Design review: a minibinder for the archaeal NifU-like protein

The target is the NifU-like protein from Archaea, possibly one domain of it: MSNIYSENILHYYKNPKNKGKLDNPTLEFSENNPLCGDHLQMQAILDENDKIIDIKWDGQGCAISQASASILTQMVKLEEMNLDDIRKFDKDDLLEQLGINLSPNRLKCALLSLSTLKSGVITHLGMRESGDILIKSNDNK
The starting binder, which served as the first parent, is an 81-residue minibinder: DIIEKFEKLFEFIKRSFNELPEDVKIEILKNILAYFAEQQGKVGILVFKTKDKEEKKKLKKLYNAYSYFISKLYDFKKELE

The two are predicted to dock like this:
């Protein structure tokens, strides 16, 4: 039976990258995984061209989901991704960096970070295209 | 019109899902549903706390618009299942 955790997963679990919170994020999205109690928040600051100029994650969960969040956010920064790059992000590129053989349950943990980020990007762009409908009506108090 | 804005948001979300692989659509839609359910809950709290009758009416309209939108997202989720 293969090792549950690759050396890369253990490295990032013990040495998380980009973990924390941003002041005044442009984009913020959180996801819970009720099956294992995982929680993940993604925050990003965008420039005027939708380029991600800073990104942080925070939360708790299994080693795979935390390592995945570290690796994904590092890839985003290294490749200087914009929101369109996130929408088109191929999950297999993230899974390759994790270097694990995936059972269905491990796959869900491994993709929690990407799922959260894609969900946040889609929601952010949708809210922007539809107008000021949700933020101004909810949050002006 | 608030309903029209939510209809535009729904159509944007549906279009965005055409670009997603089939195996991630359900999970991403669940996340988006949870997000908007949380936003509706916040509006519900404001409806309860707000004393001014006219402002309370506006908040109730927003709450109901969320219900309409969330219902459309659930119908979409059923189409994906």
């Amino acid at each position: 039976m293969s090792n549950i955790y690759s050396e890369n997963i253990l490295h990032y679990y013990k040495n998380p990258k980009n973990k924390g919170k941003l002041d005044n994020p442009t984009l913020e999205f959180s996801e819970n995984n009720p099956l294992c109690g995982d929680h993940l928040q993604m925050q990003a600051i965008l420039d005027e061209n939708d380029k991600i100029i800073d990104i942080k994650w925070d939360g708790q969960g299994c080693a795979i989901s935390q390592a995945s969040a570290s690796i994904l956010t590092q890839m985003v920064k290294l490749e200087e991704m914009n929101l369109d790059d996130i929408r088109k992000f191929d999950k297999d590129d993230l899974l390759e960096q994790l270097g694990i053989n995936l059972s269905p349950n491990r796959l869900k943990c491994a993709l929690l970070s990407l799922s959260t980020l894609k969900s946040g990007v889609i929601t952010h762009l949708g809210m922007r295209e539809s107008g000021d409908i949700l933020i101004k009506s909810n949050d002006n108090k | 019109d608030i309903i029209e804005k939510f209809e535009k948001l729904f159509e944007f979300i549906k279009r965005s899902f055409n670009e997603l692989p089939e195996d991630v659509k359900i999970e991403i839609l669940k996340n988006i549903l949870a997000y908007f359910a949380e936003q509706q809950g916040k509006v519900g709290i404001l409806v309860f706390k707000t004393k001014d009758k006219e402002e309370k009416k506006k908040l109730k309209k927003l709450y109901n618009a969320y219900s309409y939108f969330i219902s459309k997202l659930y119908d979409f989720k059923k189409e994906l299942e």
Every structure and every binding effect described below was computed from models, not measured, and should be read as a prediction.

The first step was L9->E, on the binder's first helix. In the parent, L9 packed against G126 and M127 on a target helix. If L9->E went ahead, the prediction was that the parent would be the better binder of the target, by a wide margin. The parent therefore stayed. The model settled on no reliable placement for E9, so its new contacts cannot be described. The likely reason is that a charged side chain replaced a greasy one beside M127, where it had nothing obvious to pair with.

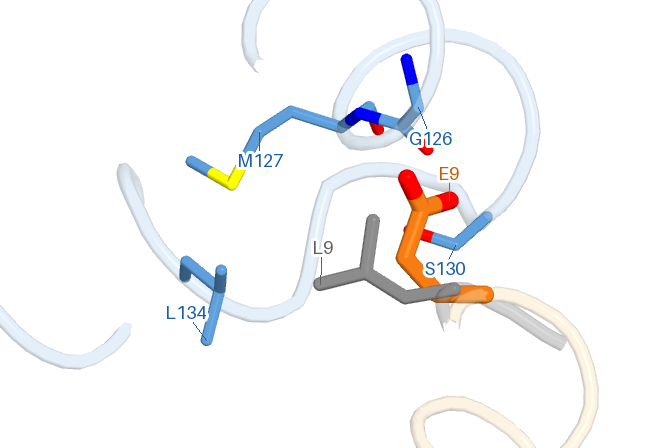
L9->E laid onto the earlier design's pose, with the old side chain in gray, the new one in orange and the target's G126, M127, S130 and L134 in blue. Throughout, dashed lines are the polar contacts of just the one model drawn; the text counts only contacts that most of the models share.

The next step joined N31->W + V43->Y, both on the binder's second helix. N31 had packed on the target's strand residues F29 and E31 and hydrogen-bonded to E31, S115 and S119, while V43 had no lasting contact. Within the binding region, the pair was predicted to disfavor binding strongly, and the parent was kept. W31 still packed on F29 and E31 and added L112, but the hydrogen bonds were gone. Y43 reached L134, and I32 gained S119. Elsewhere, E27 of the binder lost its salt bridge with the target's K108. A bulky tryptophan probably fitted poorly in a spot that had held a small polar residue, though the two mutations were not separated.

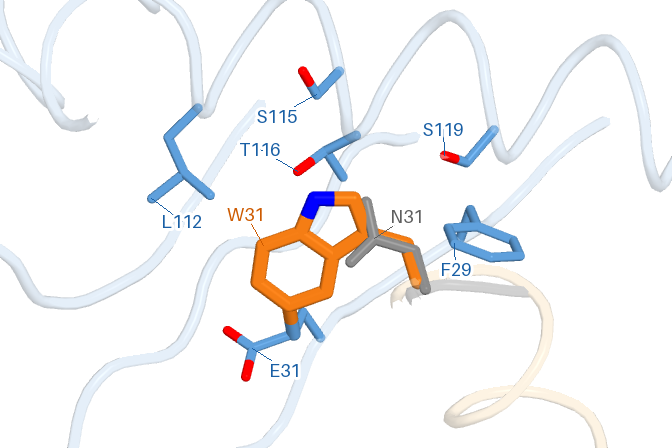
N31->W, with the target's F29, E31, L112, S115, T116 and S119.

F36->L + L62->Y came next. F36, on the second helix, had packed on T123 and M127 of the target; L62, on the third, had packed on S137. Benchmarked against the parent, this variant was predicted to rank lower for binding, so it was not carried forward. L36 let go of both T123 and M127 and made only slight contact with I133. Y62 moved to I135, and L59 joined it there. K5 exchanged I133 for G131, Q39 picked up L134, and I2 and S16 lost their packing. The smaller, non-aromatic leucine probably filled less of the space beside M127, but the change at 62 may have contributed.

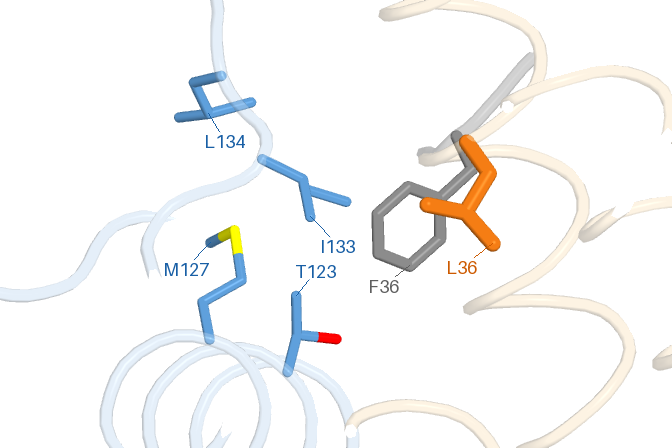
F36->L, with the target's T123, M127, I133 and L134.

The fourth step was F12->L + E55->T. On the first helix, F12 had packed on I122, L125, G126 and E129 of the target, whereas E55, on the third helix, had no steady partner. With this pair introduced, the models foresaw steady binding, about level with the parent, which was retained. The binder shifted in its pose. L12 now packed only on R87, and T55 touched S137. L9 and S16 each gave up a contact, but K5 turned from I133 to E129 and formed a salt bridge there. That new pairing of opposite charges may have offset the packing lost at 12.

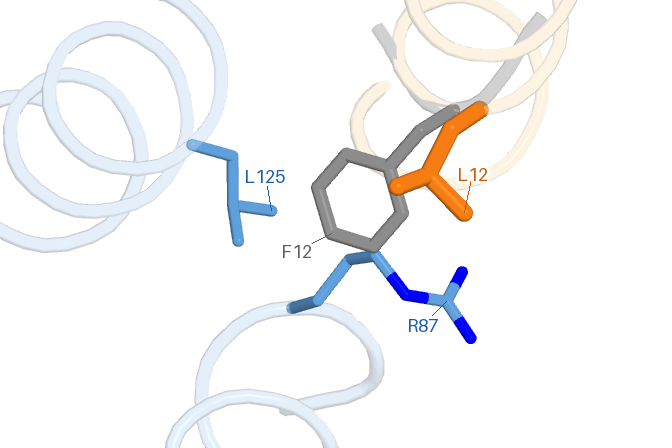
F12->L, with the old binder laid onto the new pose and the target's R87 and L125.

F12->L returned, this time with V43->H. The parent was unchanged, so F12 again started from its packing on I122, L125, G126 and E129, and V43 from no steady contact. For this variant the predicted affinity change was a loss, and the parent held its place. The pose shifted again. L12 packed on R87 and I122, and H43 only grazed L134. K5 again paired with E129 and I13 gained I122, but E19 lost its salt bridge with R87 and D23 lost its own with K91, while R15 came close to the like-charged R87. Losing those two charge pairs is a plausible reason for the different result from the previous step.

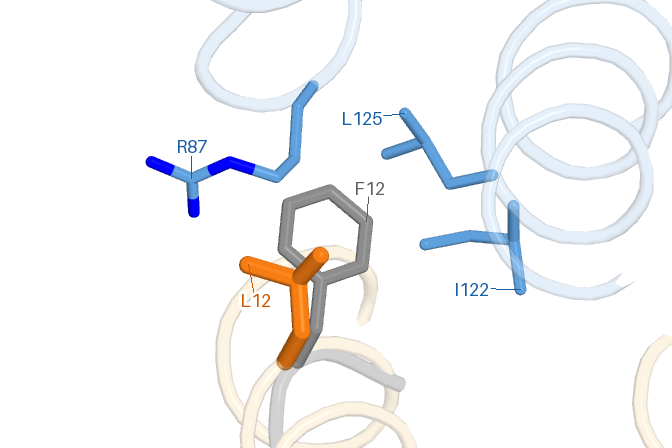
F12->L, with the old binder laid onto the new pose and the target's R87, I122 and L125.

Position 36 was then revisited with F36->K alone. The parent's phenylalanine still packed on T123 and M127. If F36->K went ahead, the parent was expected to remain the better binder of the target, and by a large margin. It was kept. K36 could not be placed with any confidence, so no new contact can be credited to it. Here no second mutation clouds the picture: a charged lysine had replaced an aromatic side chain next to M127, and that loss of greasy packing is the likely cause.

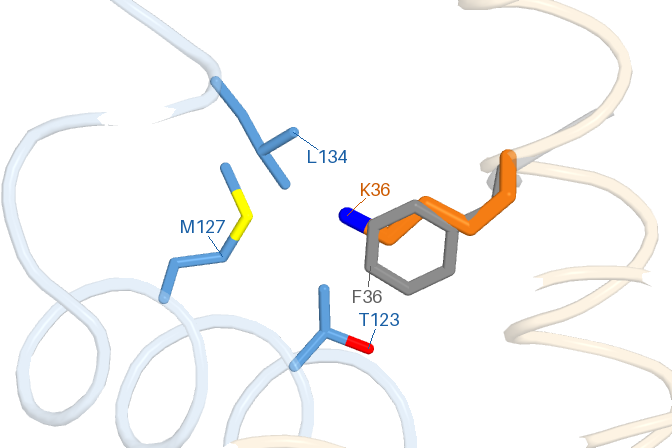
F36->K laid onto the earlier design's pose, with the target's T123, M127 and L134.

S16->L put a larger, greasy residue on the first helix, where the parent's serine packed on I122 of the target. Within the binding region, this mutation was predicted to disfavor binding strongly, and it was dropped. L16 actually touched more of the target, packing on R87, I122 and L125. F17 also reached I122, and E19 gained a salt bridge with K88. Against that, I28 lost S119 and F36 lost T123. The added bulk may have pushed the second helix off its preferred contacts, although the contacts alone do not explain so large a drop.

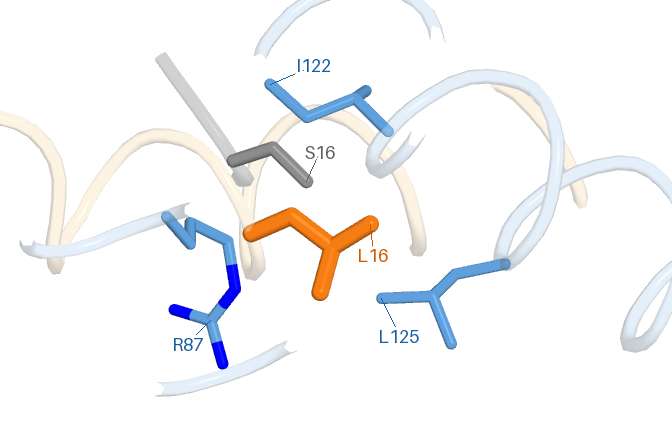
S16->L, with the target's R87, I122 and L125.

The following step was K5->R + I13->V, both on the first helix. K5 had packed on I133, in a target loop, and I13 had made slight contact with I122. Benchmarked against the parent, the variant was predicted to rank lower for binding, and the parent stayed. R5 kept I133 and added S130, while V13 lost its touch on I122. Y35 and Q39 both gained L134. Arginine carries the same charge as lysine, and most contacts were kept or extended, so the contacts do not explain the decline.

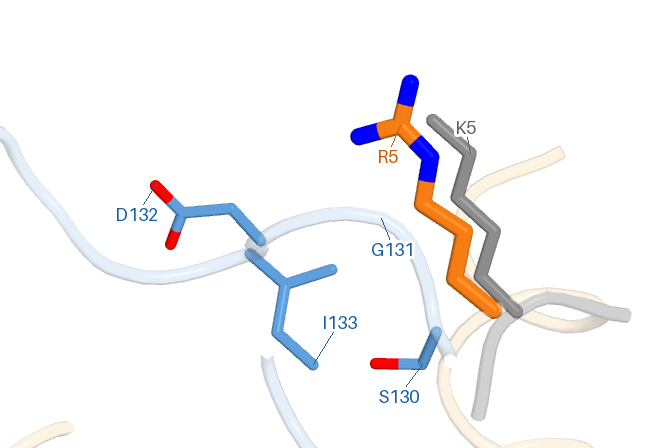
K5->R, with the target's S130, G131, D132 and I133.

Y66->K changed the third helix, where the parent's tyrosine made only light contact with L134 of the target. With this mutation introduced, the models foresaw much looser binding, and the parent was retained. K66 packed on I135, and K5 gained a hydrogen bond to the backbone of G131. I2 lost I133, however, and E27 lost its salt bridge with K108. Putting a charge where an aromatic ring had faced greasy L134 was probably unfavorable, but so slight an original contact does not account for the size of the fall.

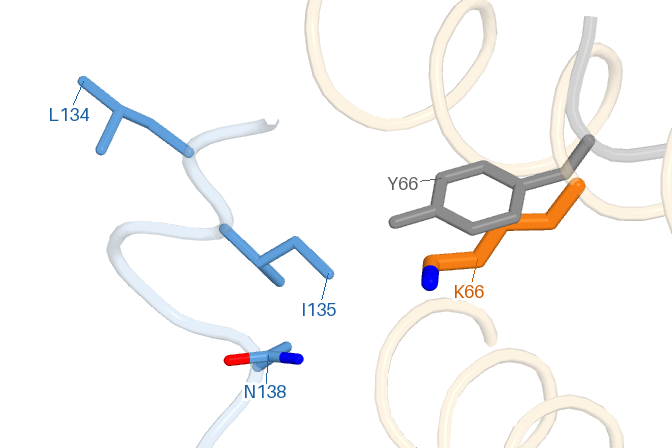
Y66->K, with the target's L134, I135 and N138.

L20->S + Y35->W followed. L20, in the loop between the first two helices, had packed on I122; Y35, on the second helix, had packed on F29 and T123. For this variant the predicted affinity change was a loss, so neither mutation was carried forward. S20 had no steady contact with the target. W35 kept F29 and T123 and added L134, D23 packed on K91, L62 on I135, and the side chain of Y66 hydrogen-bonded to the backbone of I133. The missing greasy contact at 20 may have outweighed these gains, but the pair was never split.

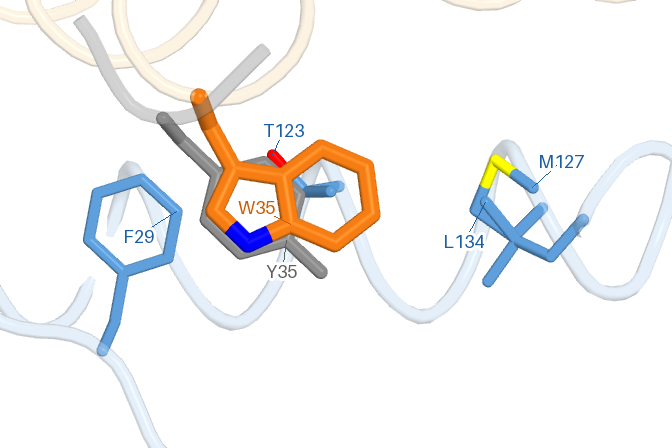
Y35->W, with the target's F29, T123, M127 and L134.

K5->I + N31->R altered two positions already tried. K5 had packed on I133, and N31 had packed on F29 and E31 with hydrogen bonds to E31, S115 and S119. If the pair went ahead, the parent was predicted to be the better binder of the target, again by a wide margin. It stayed in place. Neither I5 nor R31 was placed reliably. An arginine could in principle have paired with the acidic E31, so charge alone does not explain the result; its size at 31 may have been the problem, and the share due to K5->I is unknown.

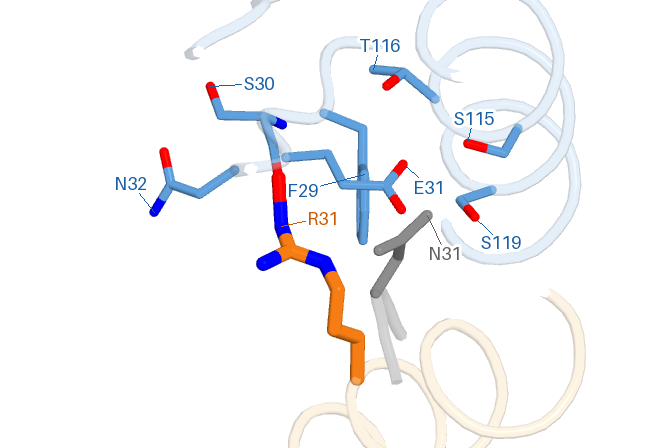
N31->R, with the target's F29, S30, E31, N32, S115, T116 and S119.

F6->Q + L46->I came next. F6, on the first helix, had packed on I133 and L134, and L46, on the second, had lightly touched N138. Within the binding region, the pair was predicted to disfavor binding, and the parent was kept. Q6 held on to I133 but lost L134, and I46 made a faint contact with K136 instead. Swapping an aromatic side chain for a polar one beside two greasy target residues is the likelier cause, though L46->I was not tested alone.

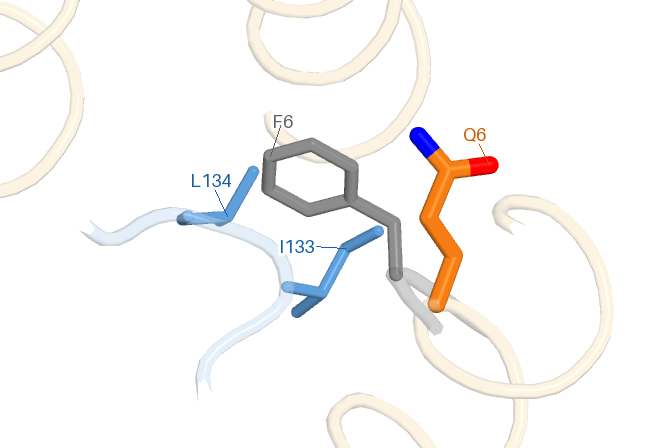
F6->Q, with the target's I133 and L134.

L59->N was a single mutation on the third helix, where L59 had only brushed S137 of the target. Benchmarked against the parent, the variant was predicted to rank about equally for binding, so the parent was not replaced. N59 had no steady contact, and I2 lost its packing on I133. With so little contact at 59 to begin with, there was probably little to lose.

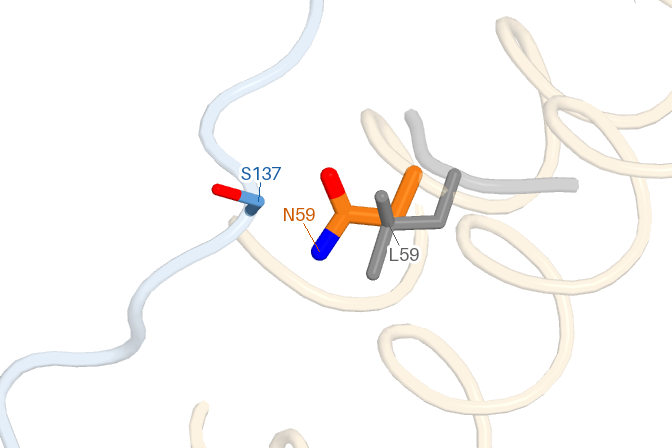
L59->N, with the target's S137.

I32->A shortened a greasy residue on the second helix that had packed on I122. With this mutation introduced, the models foresaw looser binding, and the parent stayed. A32 barely reached I122, and the pose shifted: K5 moved from I133 to E129, F6 packed on G126, L9 exchanged G126 for L125, and F12 lost G126. The small alanine probably left I122 poorly covered.

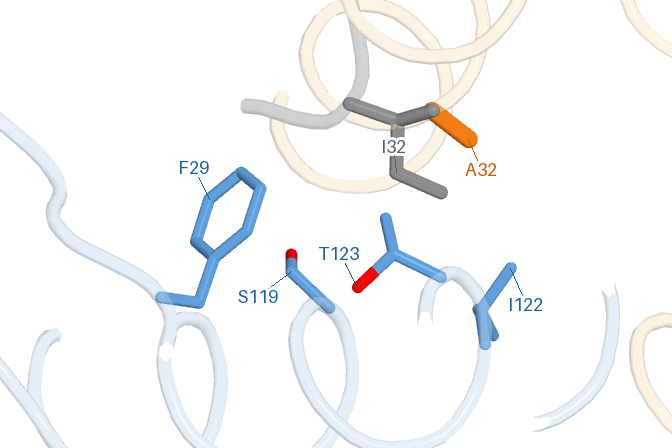
I32->A, with the target's F29, S119, I122 and T123.

E19->D + N31->A was tried next. E19, on the first helix, had formed a salt bridge with R87, and N31 had its packing on F29 and E31 and its hydrogen bonds to E31, S115 and S119. For this variant the predicted affinity change was near zero, so the parent was retained. D19 kept the salt bridge with R87. A31 packed only on E31, and the hydrogen bonds were gone. Those bonds may therefore have contributed little overall, unless the other mutation masked their loss.

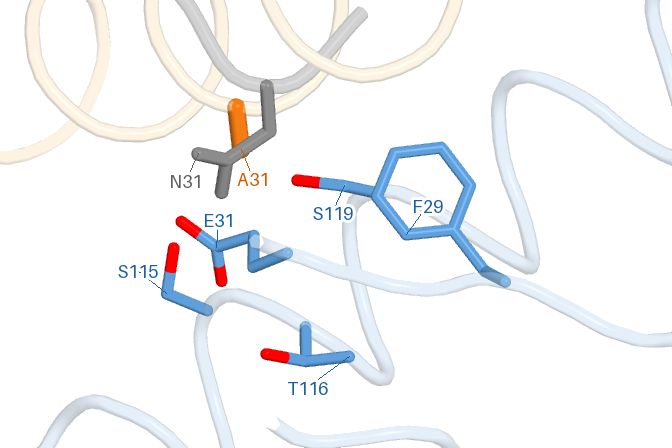
N31->A, with the target's F29, E31, S115, T116 and S119.

V24->L + I28->V rearranged greasy residues on the second helix. V24 had no steady contact, while I28 had packed on K118 and S119 of the target. If this pair went ahead, the parent was predicted to be outperformed as a binder of the target. The variant became the new parent. L24 packed on L111 and K118, and V28 on S115 and S119. D23 gained packing on K91 and I32 on S119, while N31 lost its hydrogen bond to S115. The longer leucine probably helped by covering L111, though the two mutations cannot be credited separately.

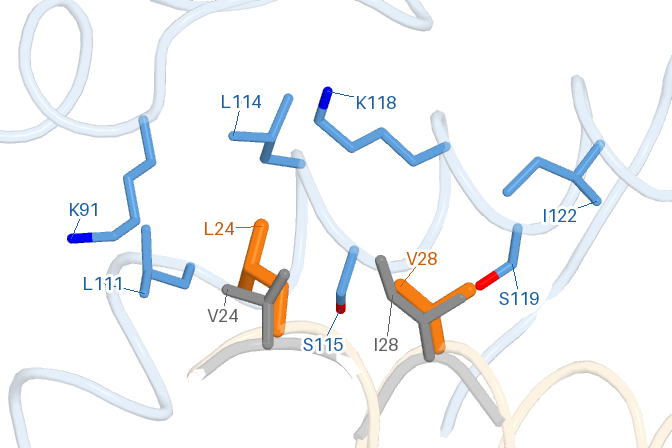
I28->V and V24->L, with the target's K91, L111, L114, S115, K118, S119 and I122.

N31->A was then made alone on this new parent, in which N31 packed on F29, E31 and S119 and hydrogen-bonded to E31 and S119. Within the binding region, the mutation was predicted to favor binding, and it was carried forward. A31 kept F29 and E31 but gave up S119 and both hydrogen bonds. A small, nonpolar residue may suit this tight spot better than a polar one whose hydrogen bonds bring little net gain.

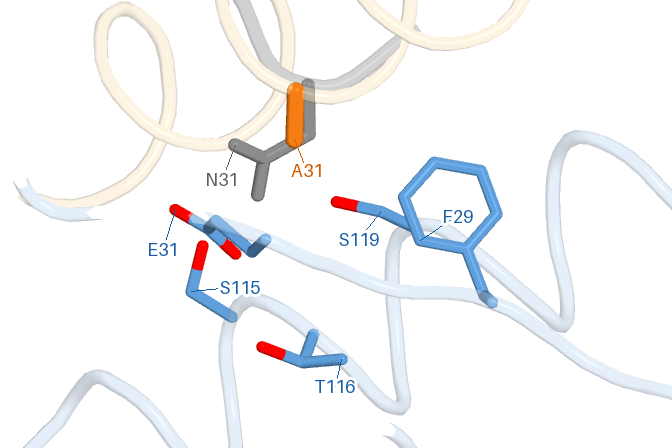
N31->A, with the target's F29, E31, S115, T116 and S119.

That last variant is the overall best, predicted to bind far better than the starting design, from which it differs by V24->L, I28->V and N31->A: DIIEKFEKLFEFIKRSFNELPEDLKIEVLKAILAYFAEQQGKVGILVFKTKDKEEKKKLKKLYNAYSYFISKLYDFKKELE

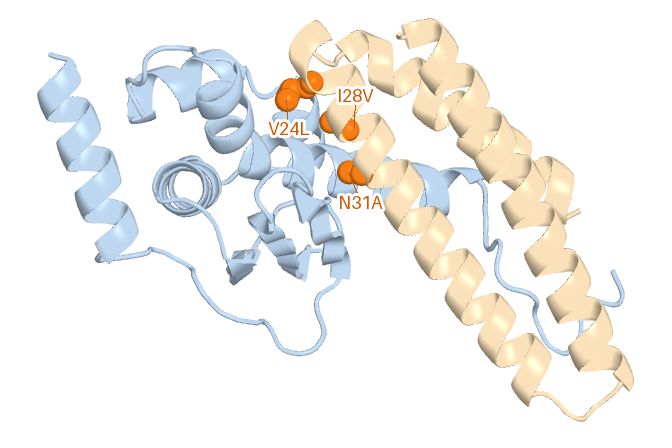
The whole final complex, with the target in pale blue, the binder in pale orange and the side chains that differ from the start as orange spheres.

The predictions favor a binder whose first two helices carry the interface. L9 and F36 should stay greasy beside the target's M127, since a charge at either was heavily penalized; at 36, an aromatic looks preferable to leucine. I32 should remain large enough to cover I122, and F6 is probably best left aromatic near I133. Leucine at 24, reaching L111, L114 and K118, together with valine at 28, against S115 and S119, is favored as a pair. Position 31 wants something small: alanine did well, while the variants carrying tryptophan or arginine there fared badly. Position 16 also favors a small residue.

Around this core, acidic side chains at 19, 23 and 27 face the target's R87, K91 and K108 and are worth keeping; aspartate can stand in for glutamate at 19. Position 12 is less settled, because leucine held level in one pairing and lost ground in another. On the third helix, 59 looks tolerant, but lysine at 66 should be avoided. The evidence on K5, L20 and Y35 comes only from paired mutations, so leaving them unchanged is the cautious choice.